Nanobody mutations against an HPt domain-containing protein

The surface this nanobody covers on its target, an HPt domain-containing protein, is almost entirely helical. It mixes basic side chains with acidic and polar neighbors and a small hydrophobic patch. All structures and outcomes here come from computation, with nothing measured at the bench.

Target sequence: MQTSYNIPPELKDTIPGYLSRRDQDIQALKTFAANEDFASMRSLGHKLKGNGSSFGFDQITEFGEQIMKACDAKNMLEINRLISSFEDEVVNIKSVVL

Starting nanobody: QVQLVESGGGLAQAGGSLRLSCAASGRTSSIASSAWFRQPPGKEREFVAAGDWSTGKTYYADSVKGRFTISRDNAKNTVYLQMNSLKPEDTAVYYCAADATSPTADRGEYLYWGQGTQVTVSS

Co-folded model of the target and the binder:
Amino acid sequence: MQTSYNIPPELKDTIPGYLSRRDQDIQALKTFAANEDFASMRSLGHKLKGNGSSFGFDQITEFGEQIMKACDAKNMLEINRLISSFEDEVVNIKSVVL
Amino acid sequence: QVQLVESGGGLAQAGGSLRLSCAASGRTSSIASSAWFRQPPGKEREFVAAGDWSTGKTYYADSVKGRFTISRDNAKNTVYLQMNSLKPEDTAVYYCAADATSPTADRGEYLYWGQGTQVTVSS
């Protein structure tokens, strides 16, 4: 489990808002998964891939990439596993940085 | 899945007005926020305005505050950008964006994008 993060100093004040949007993303993913809306989940994965590392959260970028791959395969078991793991990672980030 | 289509662009004179529309179709109930971005000639896409549809709050780039207004007609699944007091520097391709989360000025935070509509403001 990661115990520190290399957050760019200029972004430090933005981290609570960033993580709040990731909570909303998790709820959106659960809804999309219940509807088997692979296209929306893939778009959300792409969003995470594009923003995670910029804020110092390489694992969020990796979750984005894995969600995209699981959506391309239409693998619901992997998608649900990834959503759960992503939720756990956001909890861990909050415990370390907030 | 959501599709966004912009319309209402065109040619305007400096000091004039235009109203852009962004029609949404598909699973529009997943949209919690919308935004307008623009890409001036030879520049990167920049934030213009955003709306949070759960709270009704709106946000604007400093360069458009007091001149532009974002709004939504929920019954028509359409978001508008009312552009008043237009300036030549408002010339750009305008893009509609939407997301399942609260809005930001960061174009990387939006799930859905339209194809864009050209606005040209002559002096």
């Amino acid at each position: 489990m990661q115990t520190s993060y290399n957050i760019p100093p200029e972004l430090k004040d933005t981290i609570p808002g960033y993580l709040s949007r990731r909570d909303q993303d998790i709820q959106a993913l659960k809804t999309f998964a219940a509807n088997e809306d692979f296209a929306s989940m893939r778009s959300l994965g792409h969003k995470l891939k594009g923003n995670g590392s910029s804020f110092g959260f390489d694992q969020i970028t990796e979750f984005g990439e894995q969600i995209m791959k699981a959506c391309d395969a239409k693998n619901m078991l992997e998608i649900n596993r990834l959503i759960s793991s992503f939720e756990d990672e956001v909890v861990n980030i909050k415990s370390v940085v907030l | 899945q959501v599709q966004l289509v912009e319309s209402g662009g065109g040619l305007a004179q400096a000091g004039g007005s235009l109203r852009l529309s962004c029609a949404a179709s598909g699973r529009t109930s997943s949209i919690a926020s919308s935004a307008w971005f623009r890409q001036p000639p030879g520049k990167e896409r920049e934030f213009v305005a955003a709306g949070d549809w759960s709270t009704g709050k709106t946000y604007y780039a400093d360069s458009v505050k007091g001149r532009f207004t974002i709004s939504r007609d929920n019954a028509k699944n359409t978001v508008y950008l009312q552009m008043n007091s237009l300036k030549p520097e408002d010339t750009a391709v305008y893009y509609c964006a939407a997301d399942a989360t609260s809005p930001t000025a960061d174009r990387g935070e939006y799930l859905y994008w339209g194809q864009g509509t050209q606005v040209t403001v002559s002096s």

Numbering is sequential along each chain, without an antibody scheme, and all mutations are in the binder. CDR3, which includes every mutated position from 99 to 112, supplies most of the starting interface. Its Asp99 forms a salt bridge with target Lys47, Glu109 pairs with target Arg21 and Arg22, and Leu111 rests against target Phe32, Ser43, Leu44 and Lys47. This design is the first running best.

Annotation for p.Thr101Val + p.Glu109Lys + p.Tyr112Trp: predicted to be strongly affinity-reducing. In the starting binder, Thr101 touches target Gln24, Glu109 pairs with the two target arginines, and Tyr112 hydrogen-bonds to target Ser40. The mutant has no reliable pose. Lysine facing arginines suggests repulsion, although the other mutations may contribute. The starting design stays.

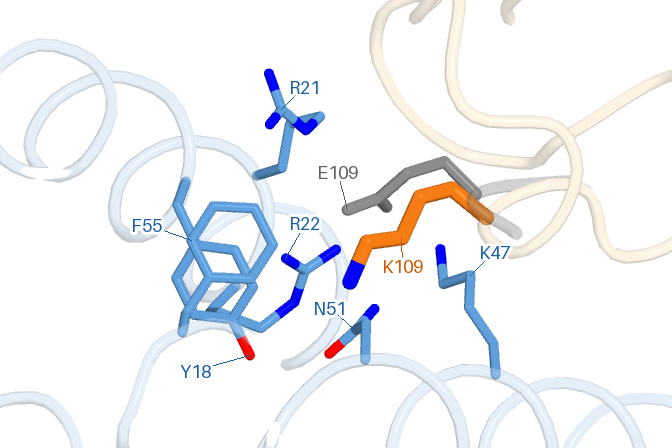
p.Glu109Lys laid onto the starting pose, with the old side chain gray, the new one orange, and target residues including Arg21, Arg22 and Asn51 blue. Each close-up shows one of several predicted models, with close polar atoms joined by dashes; the description keeps to bonds found in a majority of the models.

The predicted interaction between the target and the p.Asp106Tyr + p.Gly108Asn mutant benefits. Binder Asp106 has no steady partner, whereas Tyr106 lies against target Phe55. Binder Gly108 only grazes the surface, whereas Asn108 hydrogen-bonds to the backbone of target Gly50 and, through its own backbone, to target Asn51. Binder Glu109 also gains packing with target Tyr18. Aromatic contact and new hydrogen bonds could each help, and both mutations enter the running best.

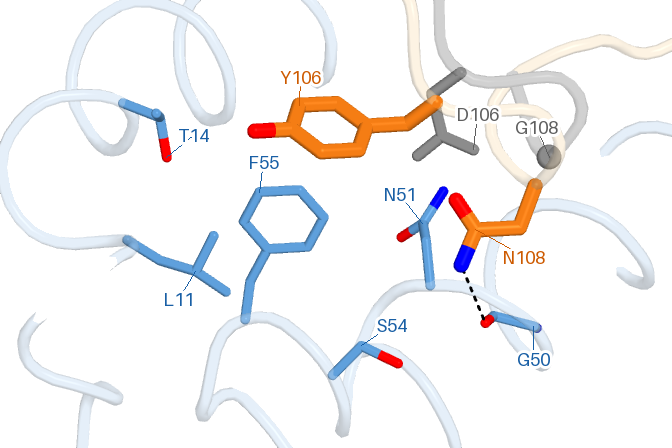
p.Gly108Asn and p.Asp106Tyr with target Gly50, Asn51, Ser54 and Phe55.

Think of p.Asp99Arg + p.Tyr110Phe + p.Tyr112Asn as a large downgrade to predicted binding. The mutant cannot be placed with confidence and is dropped. Arginine replaces the acid that pairs with target Lys47, plausibly turning attraction into repulsion. Binder Asn112 may also be too short to reach target Ser40, while Tyr110 has little direct contact to lose.

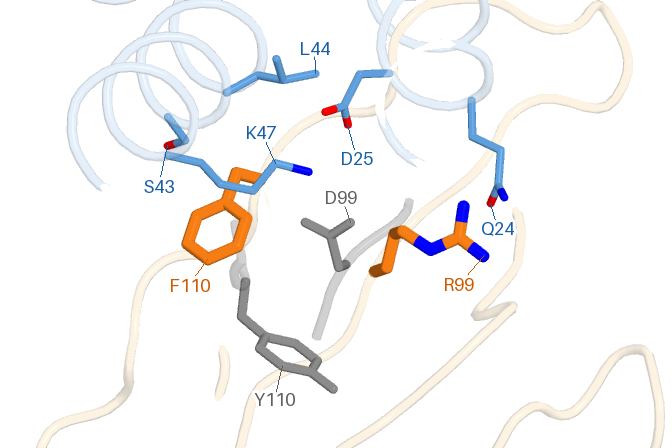
p.Asp99Arg and p.Tyr110Phe on the earlier pose, with target Asp25 and Lys47.

Annotation for p.Thr101Ser + p.Thr104Ser + p.Leu111Ile: predicted to be affinity-enhancing. In the running best, Thr101 sits against target Arg21, Gln24 and Asp25. Ser101 adds hydrogen bonds to the backbones of target Arg21 and Asp25 and to the Asp25 side chain, perhaps because losing a methyl lets the hydroxyl settle closer. Binder Ser104 keeps the contact with target Arg21. Binder Ile111 trades target Phe32 for Lys47, and Glu109 leaves target Tyr18. All three mutations carry forward, with their shares unresolved.

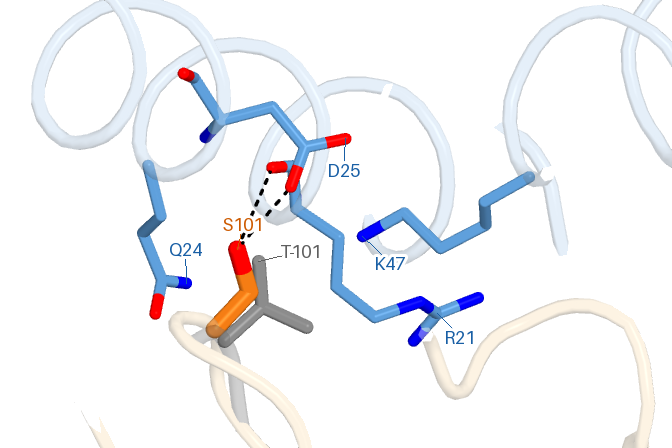
p.Thr101Ser with target Arg21, Gln24, Asp25 and Lys47.

The modelled interaction between the target and the p.Ser102Gly + p.Asn108Leu + p.Tyr110Phe mutant suffers greatly. Glycine removes the hydroxyl that bonds to target Gln24, and leucine removes the amide that bonds to the backbone of target Gly50. These polar losses are a reasonable explanation, but no dependable pose emerges to check it. The running best stands.

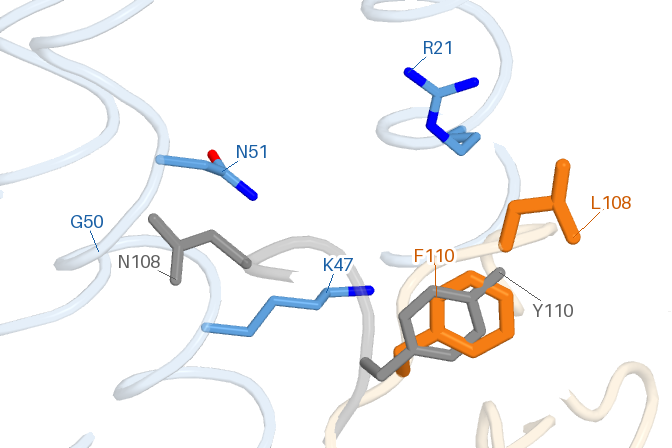
p.Asn108Leu and p.Tyr110Phe on the earlier pose, with target Lys47, Gly50 and Asn51.

Think of p.Pro103Asp + p.Glu109Ser + p.Tyr112Leu as a major downgrade to computed binding. Serine cannot keep the salt bridges to target Arg21 and Arg22, nor leucine the hydrogen bond to target Ser40. The new acid at binder position 103, where proline only brushes target Arg21, apparently does not compensate. Placement is uncertain, and the mutant is set aside.

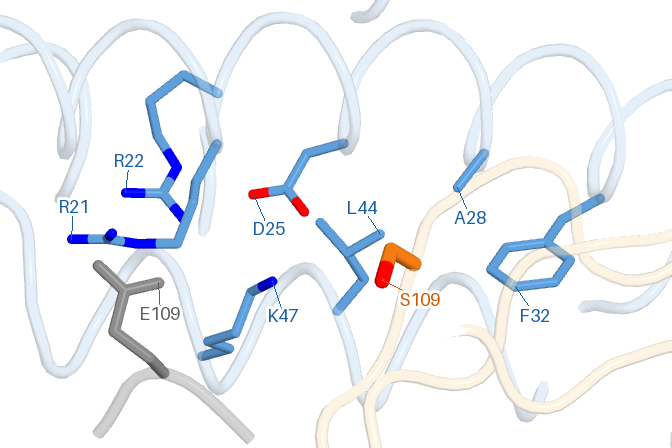
p.Glu109Ser on the earlier pose, with target Arg21, Arg22 and Lys47.

Annotation for p.Asn108Gln + p.Ile111Leu: predicted to be affinity-reducing. Binder Gln108 still touches target Gly50 but lacks asparagine's hydrogen bonds to Gly50 and Asn51, suggesting that an extra methylene spoils the fit. Leu111 meets the same target residues as Ile111: Ser43, Leu44 and Lys47. Binder framework residue Gln1 also loses its bond to the backbone of target Ser40. Neither mutation is kept.

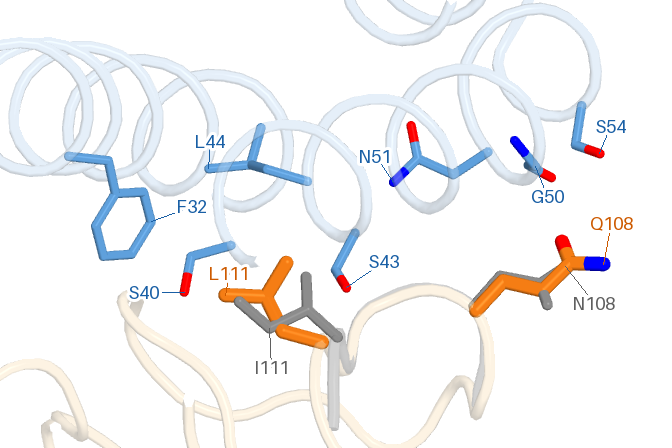
p.Ile111Leu and p.Asn108Gln with target Ser43, Leu44, Gly50 and Asn51.

The predicted interaction between the target and the p.Asp99Pro + p.Ser101Pro + p.Tyr110Pro mutant suffers severely. Proline offers neither Asp99's charge for target Lys47 nor Ser101's hydroxyl for target Arg21 and Asp25. Three new backbone constraints may also reshape CDR3. The mutant finds no convincing pose and is discarded.

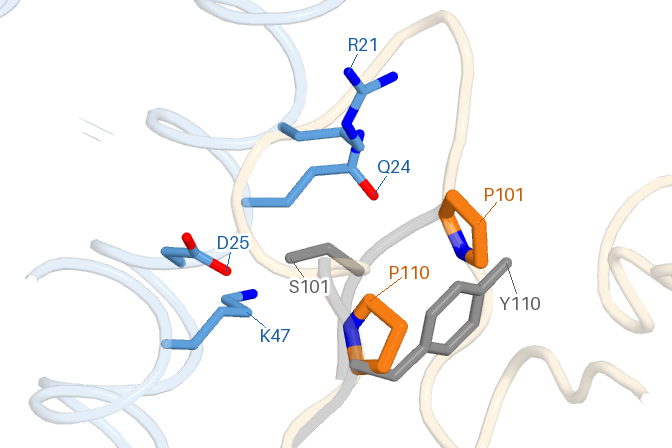
p.Ser101Pro and p.Tyr110Pro on the earlier pose, with target Arg21, Asp25 and Lys47.

Think of p.Ser102Asn + p.Tyr110Glu as a steep downgrade to expected binding. Binder Ser102 hydrogen-bonds to target Gln24, and the larger asparagine may not fit that geometry. Binder Tyr110 skims target Lys47, so an acid looks attractive there, but the ring may support the loop itself. Without a trustworthy pose, both ideas remain guesses. The running best is unchanged.

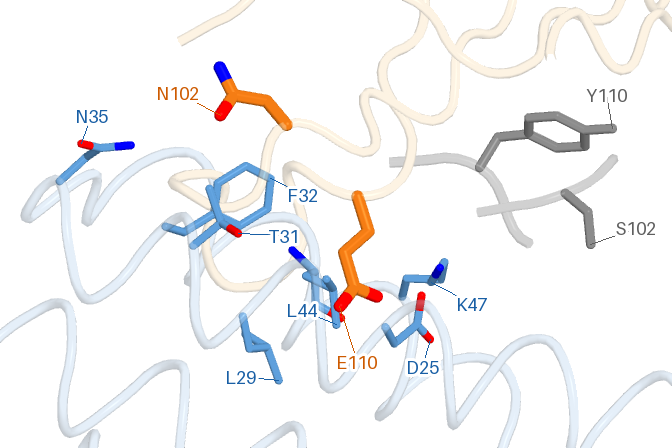
p.Tyr110Glu and p.Ser102Asn on the earlier pose, with target Asp25, Phe32, Leu44 and Lys47.

Annotation for p.Ser104Thr + p.Ile111Leu + p.Tyr112Trp: predicted to be sharply affinity-reducing. Binder positions 104 and 111 revert to their starting residues and keep their partners. Trp112 loses tyrosine's hydrogen bond to target Ser40 and makes only glancing contact with Ser40 and Phe32. Binder Ser101, though unchanged, loses its bond to the backbone of target Asp25. The bulkier ring may displace the loop, but the reversions could matter too. None is retained.

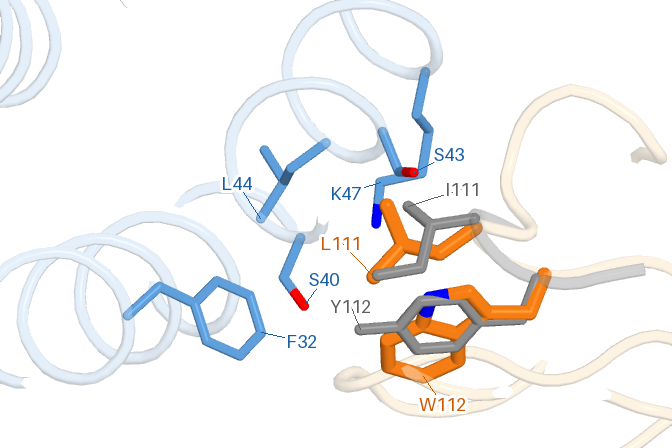
p.Ile111Leu and p.Tyr112Trp with target Phe32, Ser40, Ser43 and Leu44.

The computed interaction between the target and the p.Asp99Leu + p.Ser101Ile + p.Asn108Ala mutant suffers heavily. Hydrocarbon replaces the side chains that pair with target Lys47 and hydrogen-bond to target Arg21, Asp25 and Gly50. No reliable pose remains, suggesting that hydrophobicity cannot stand in for these polar contacts. The running best holds.

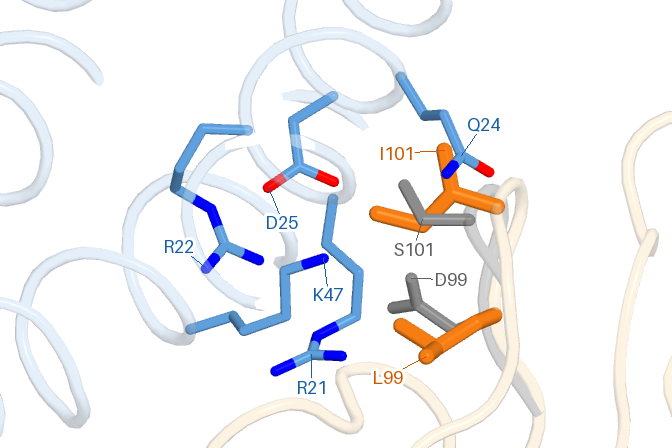
p.Ser101Ile and p.Asp99Leu on the earlier pose, with target Arg21, Asp25 and Lys47.

Think of p.Ser29Asp + p.Lys57Arg + p.Tyr110Trp as a large upgrade to predicted binding. Binder positions 29 in CDR1 and 57 in CDR2 have no steady target contact before or after, and Trp110, like tyrosine, only skims target Lys47. Their own contacts therefore do not explain the gain.

Elsewhere, binder Tyr106 extends its packing to target Leu11 and Thr14, Gln1 switches its hydrogen bond from target Ser40 to Ser43, and Asn108 lets go of target Gly50. A small reseating of the binder is one possible reading. All three mutations join the running best.

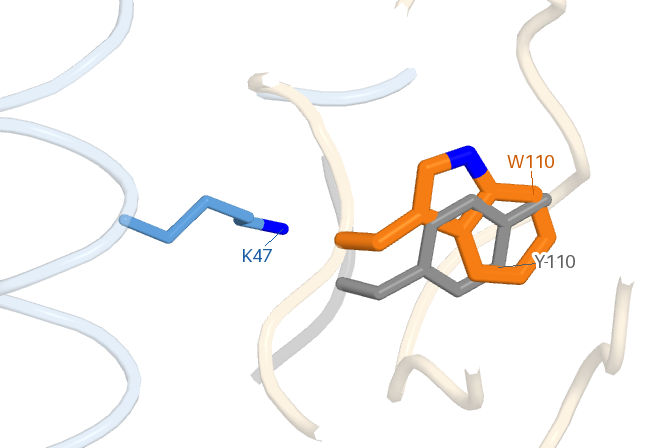
p.Tyr110Trp with target Lys47.

Annotation for p.Ser30Gly + p.Ser101Asp: predicted to be strongly affinity-reducing. Glycine removes the CDR1 side chain resting on target Phe32. Aspartate puts a negative charge where binder Ser101 bonds to target Asp25, so repulsion is plausible. The new contacts cannot be assigned reliably, and the mutant is dropped.

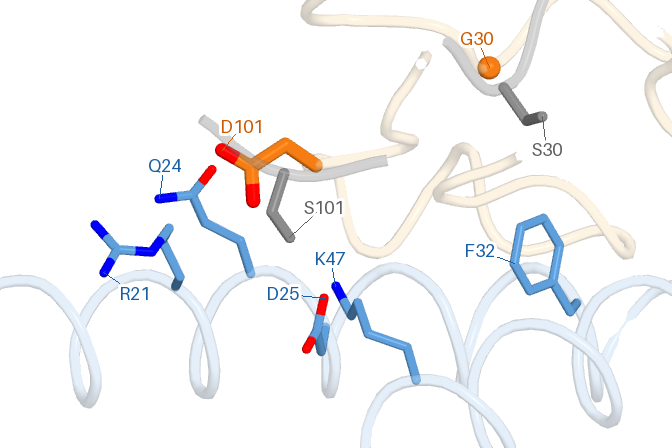
p.Ser101Asp and p.Ser30Gly on the earlier pose, with target Arg21, Asp25 and Phe32.

The modelled interaction between the target and the p.Arg27Tyr + p.Ser102Tyr + p.Ser104Glu mutant suffers greatly. In the running best, CDR1 Arg27 forms a salt bridge with Asp37 in a target loop, which tyrosine cannot reproduce. The two binder serines lie against target Gln24 and Arg21, where larger residues may crowd the helix, even a glutamate of complementary charge. The pose is unresolved, and nothing carries forward.

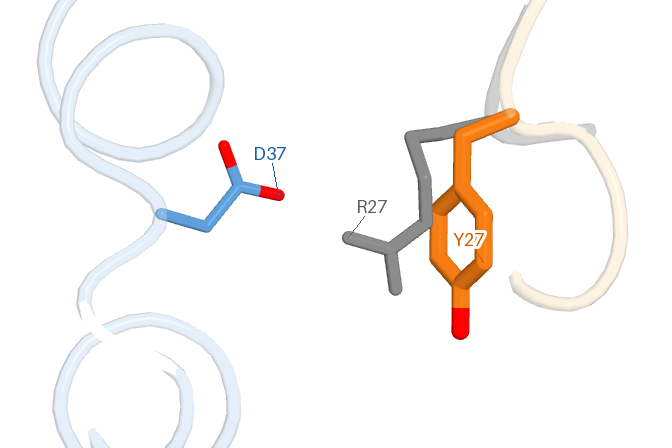
p.Arg27Tyr on the earlier pose, with target Asp37.

Think of p.Ser101Tyr + p.Ser104Phe + p.Tyr106Arg as a major downgrade to expected binding. Large rings replace two serines close to target Arg21, and a charge replaces the ring lying on target Leu11, Thr14 and Phe55. Crowding and lost nonpolar packing are both plausible, though the mutant yields no credible pose. The running best stays.

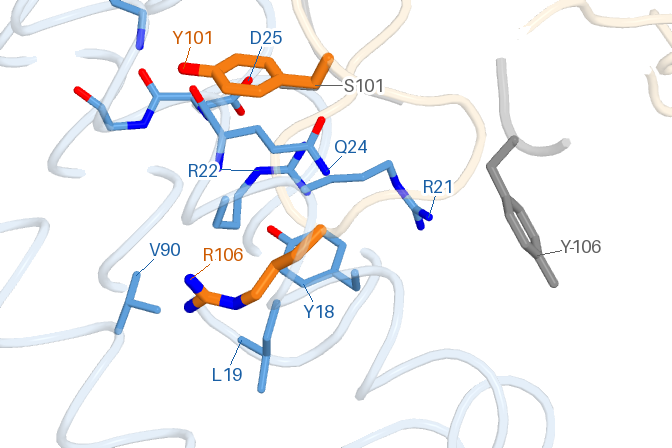
p.Tyr106Arg and p.Ser101Tyr on the earlier pose, with target Tyr18, Arg21, Gln24 and Asp25.

Annotation for p.Pro103Thr + p.Ser104Arg + p.Tyr112Ser: predicted to be severely affinity-reducing. Binder Ser104 touches target Arg21, so arginine would bring like charges together. Binder Tyr112, now packed against target Ser43, loses its ring, and replacing Pro103 may loosen the loop. Placement is too uncertain to separate these possibilities, and the mutant is not kept.

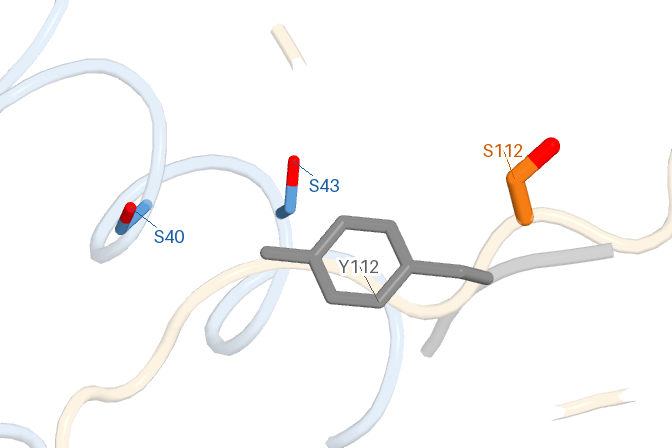
p.Tyr112Ser on the earlier pose, with target Ser40 and Ser43.

The predicted interaction between the target and the p.Asn108Gly + p.Ile111Leu mutant suffers heavily. In the running best, Asn108 contacts target Asn51 and hydrogen-bonds to target Ser54, while Ile111 covers target Ser43, Leu44 and Lys47. The mutant has no dependable pose and is discarded. Losing the amide may matter, but the starting design docks with both Gly108 and Leu111, so their cost probably depends on the surrounding sequence.

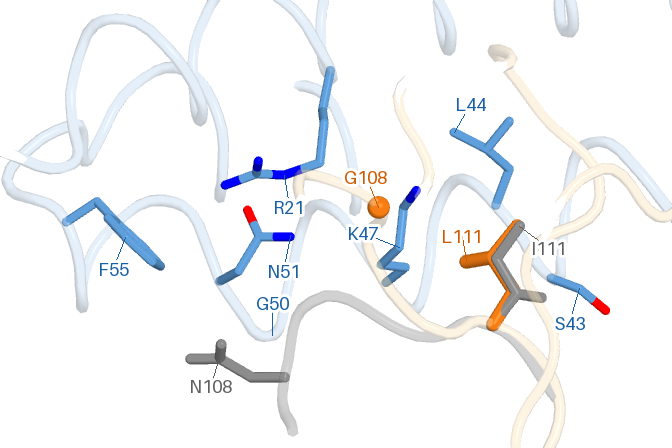
p.Ile111Leu and p.Asn108Gly on the earlier pose, with target Leu44, Lys47, Gly50 and Asn51.

The best design overall carries p.Ser29Asp + p.Lys57Arg + p.Thr101Ser + p.Thr104Ser + p.Asp106Tyr + p.Gly108Asn + p.Tyr110Trp + p.Leu111Ile. Its interface is modelled with confidence, and its predicted binding is far better than that of the starting nanobody.

Final sequence: QVQLVESGGGLAQAGGSLRLSCAASGRTDSIASSAWFRQPPGKEREFVAAGDWSTGRTYYADSVKGRFTISRDNAKNTVYLQMNSLKPEDTAVYYCAADASSPSAYRNEWIYWGQGTQVTVSS

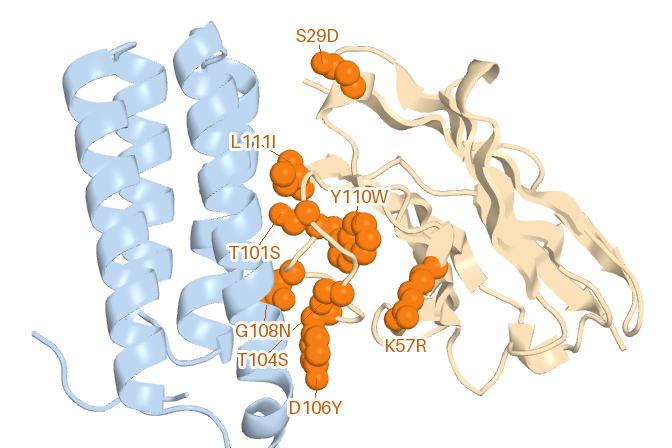
The whole final complex, with the target pale blue, the binder pale orange and side chains that differ from the start as orange spheres.

Against this target, the predictions favor a CDR3 that meets the basic residues with acids: Asp99 for target Lys47, and Glu109 for target Arg21 and Arg22. Along the target helix bearing Arg21, Gln24 and Asp25, they favor small hydroxyl side chains, with serine at binder positions 101, 102 and 104. Aromatic Tyr106 suits the patch of target Leu11, Thr14 and Phe55, and the short amide of Asn108 suits target Asn51 and Ser54.

Branched Ile111 and aromatic Tyr112 cover the region around target Ser43. At the edge, binder Arg27 pairs with target Asp37, Ser30 touches target Phe32, and Gln1 bonds to target Ser43. Binder Asp29, Arg57 and Trp110 are favored as a group despite little direct contact.

The predictions disfavor removing or reversing the two CDR3 acids, adding bulk or charge at the CDR3 serines, swapping polar contacts for hydrocarbon, introducing several prolines and replacing binder Tyr112. Because every mutant combines mutations, each single-position preference remains an inference.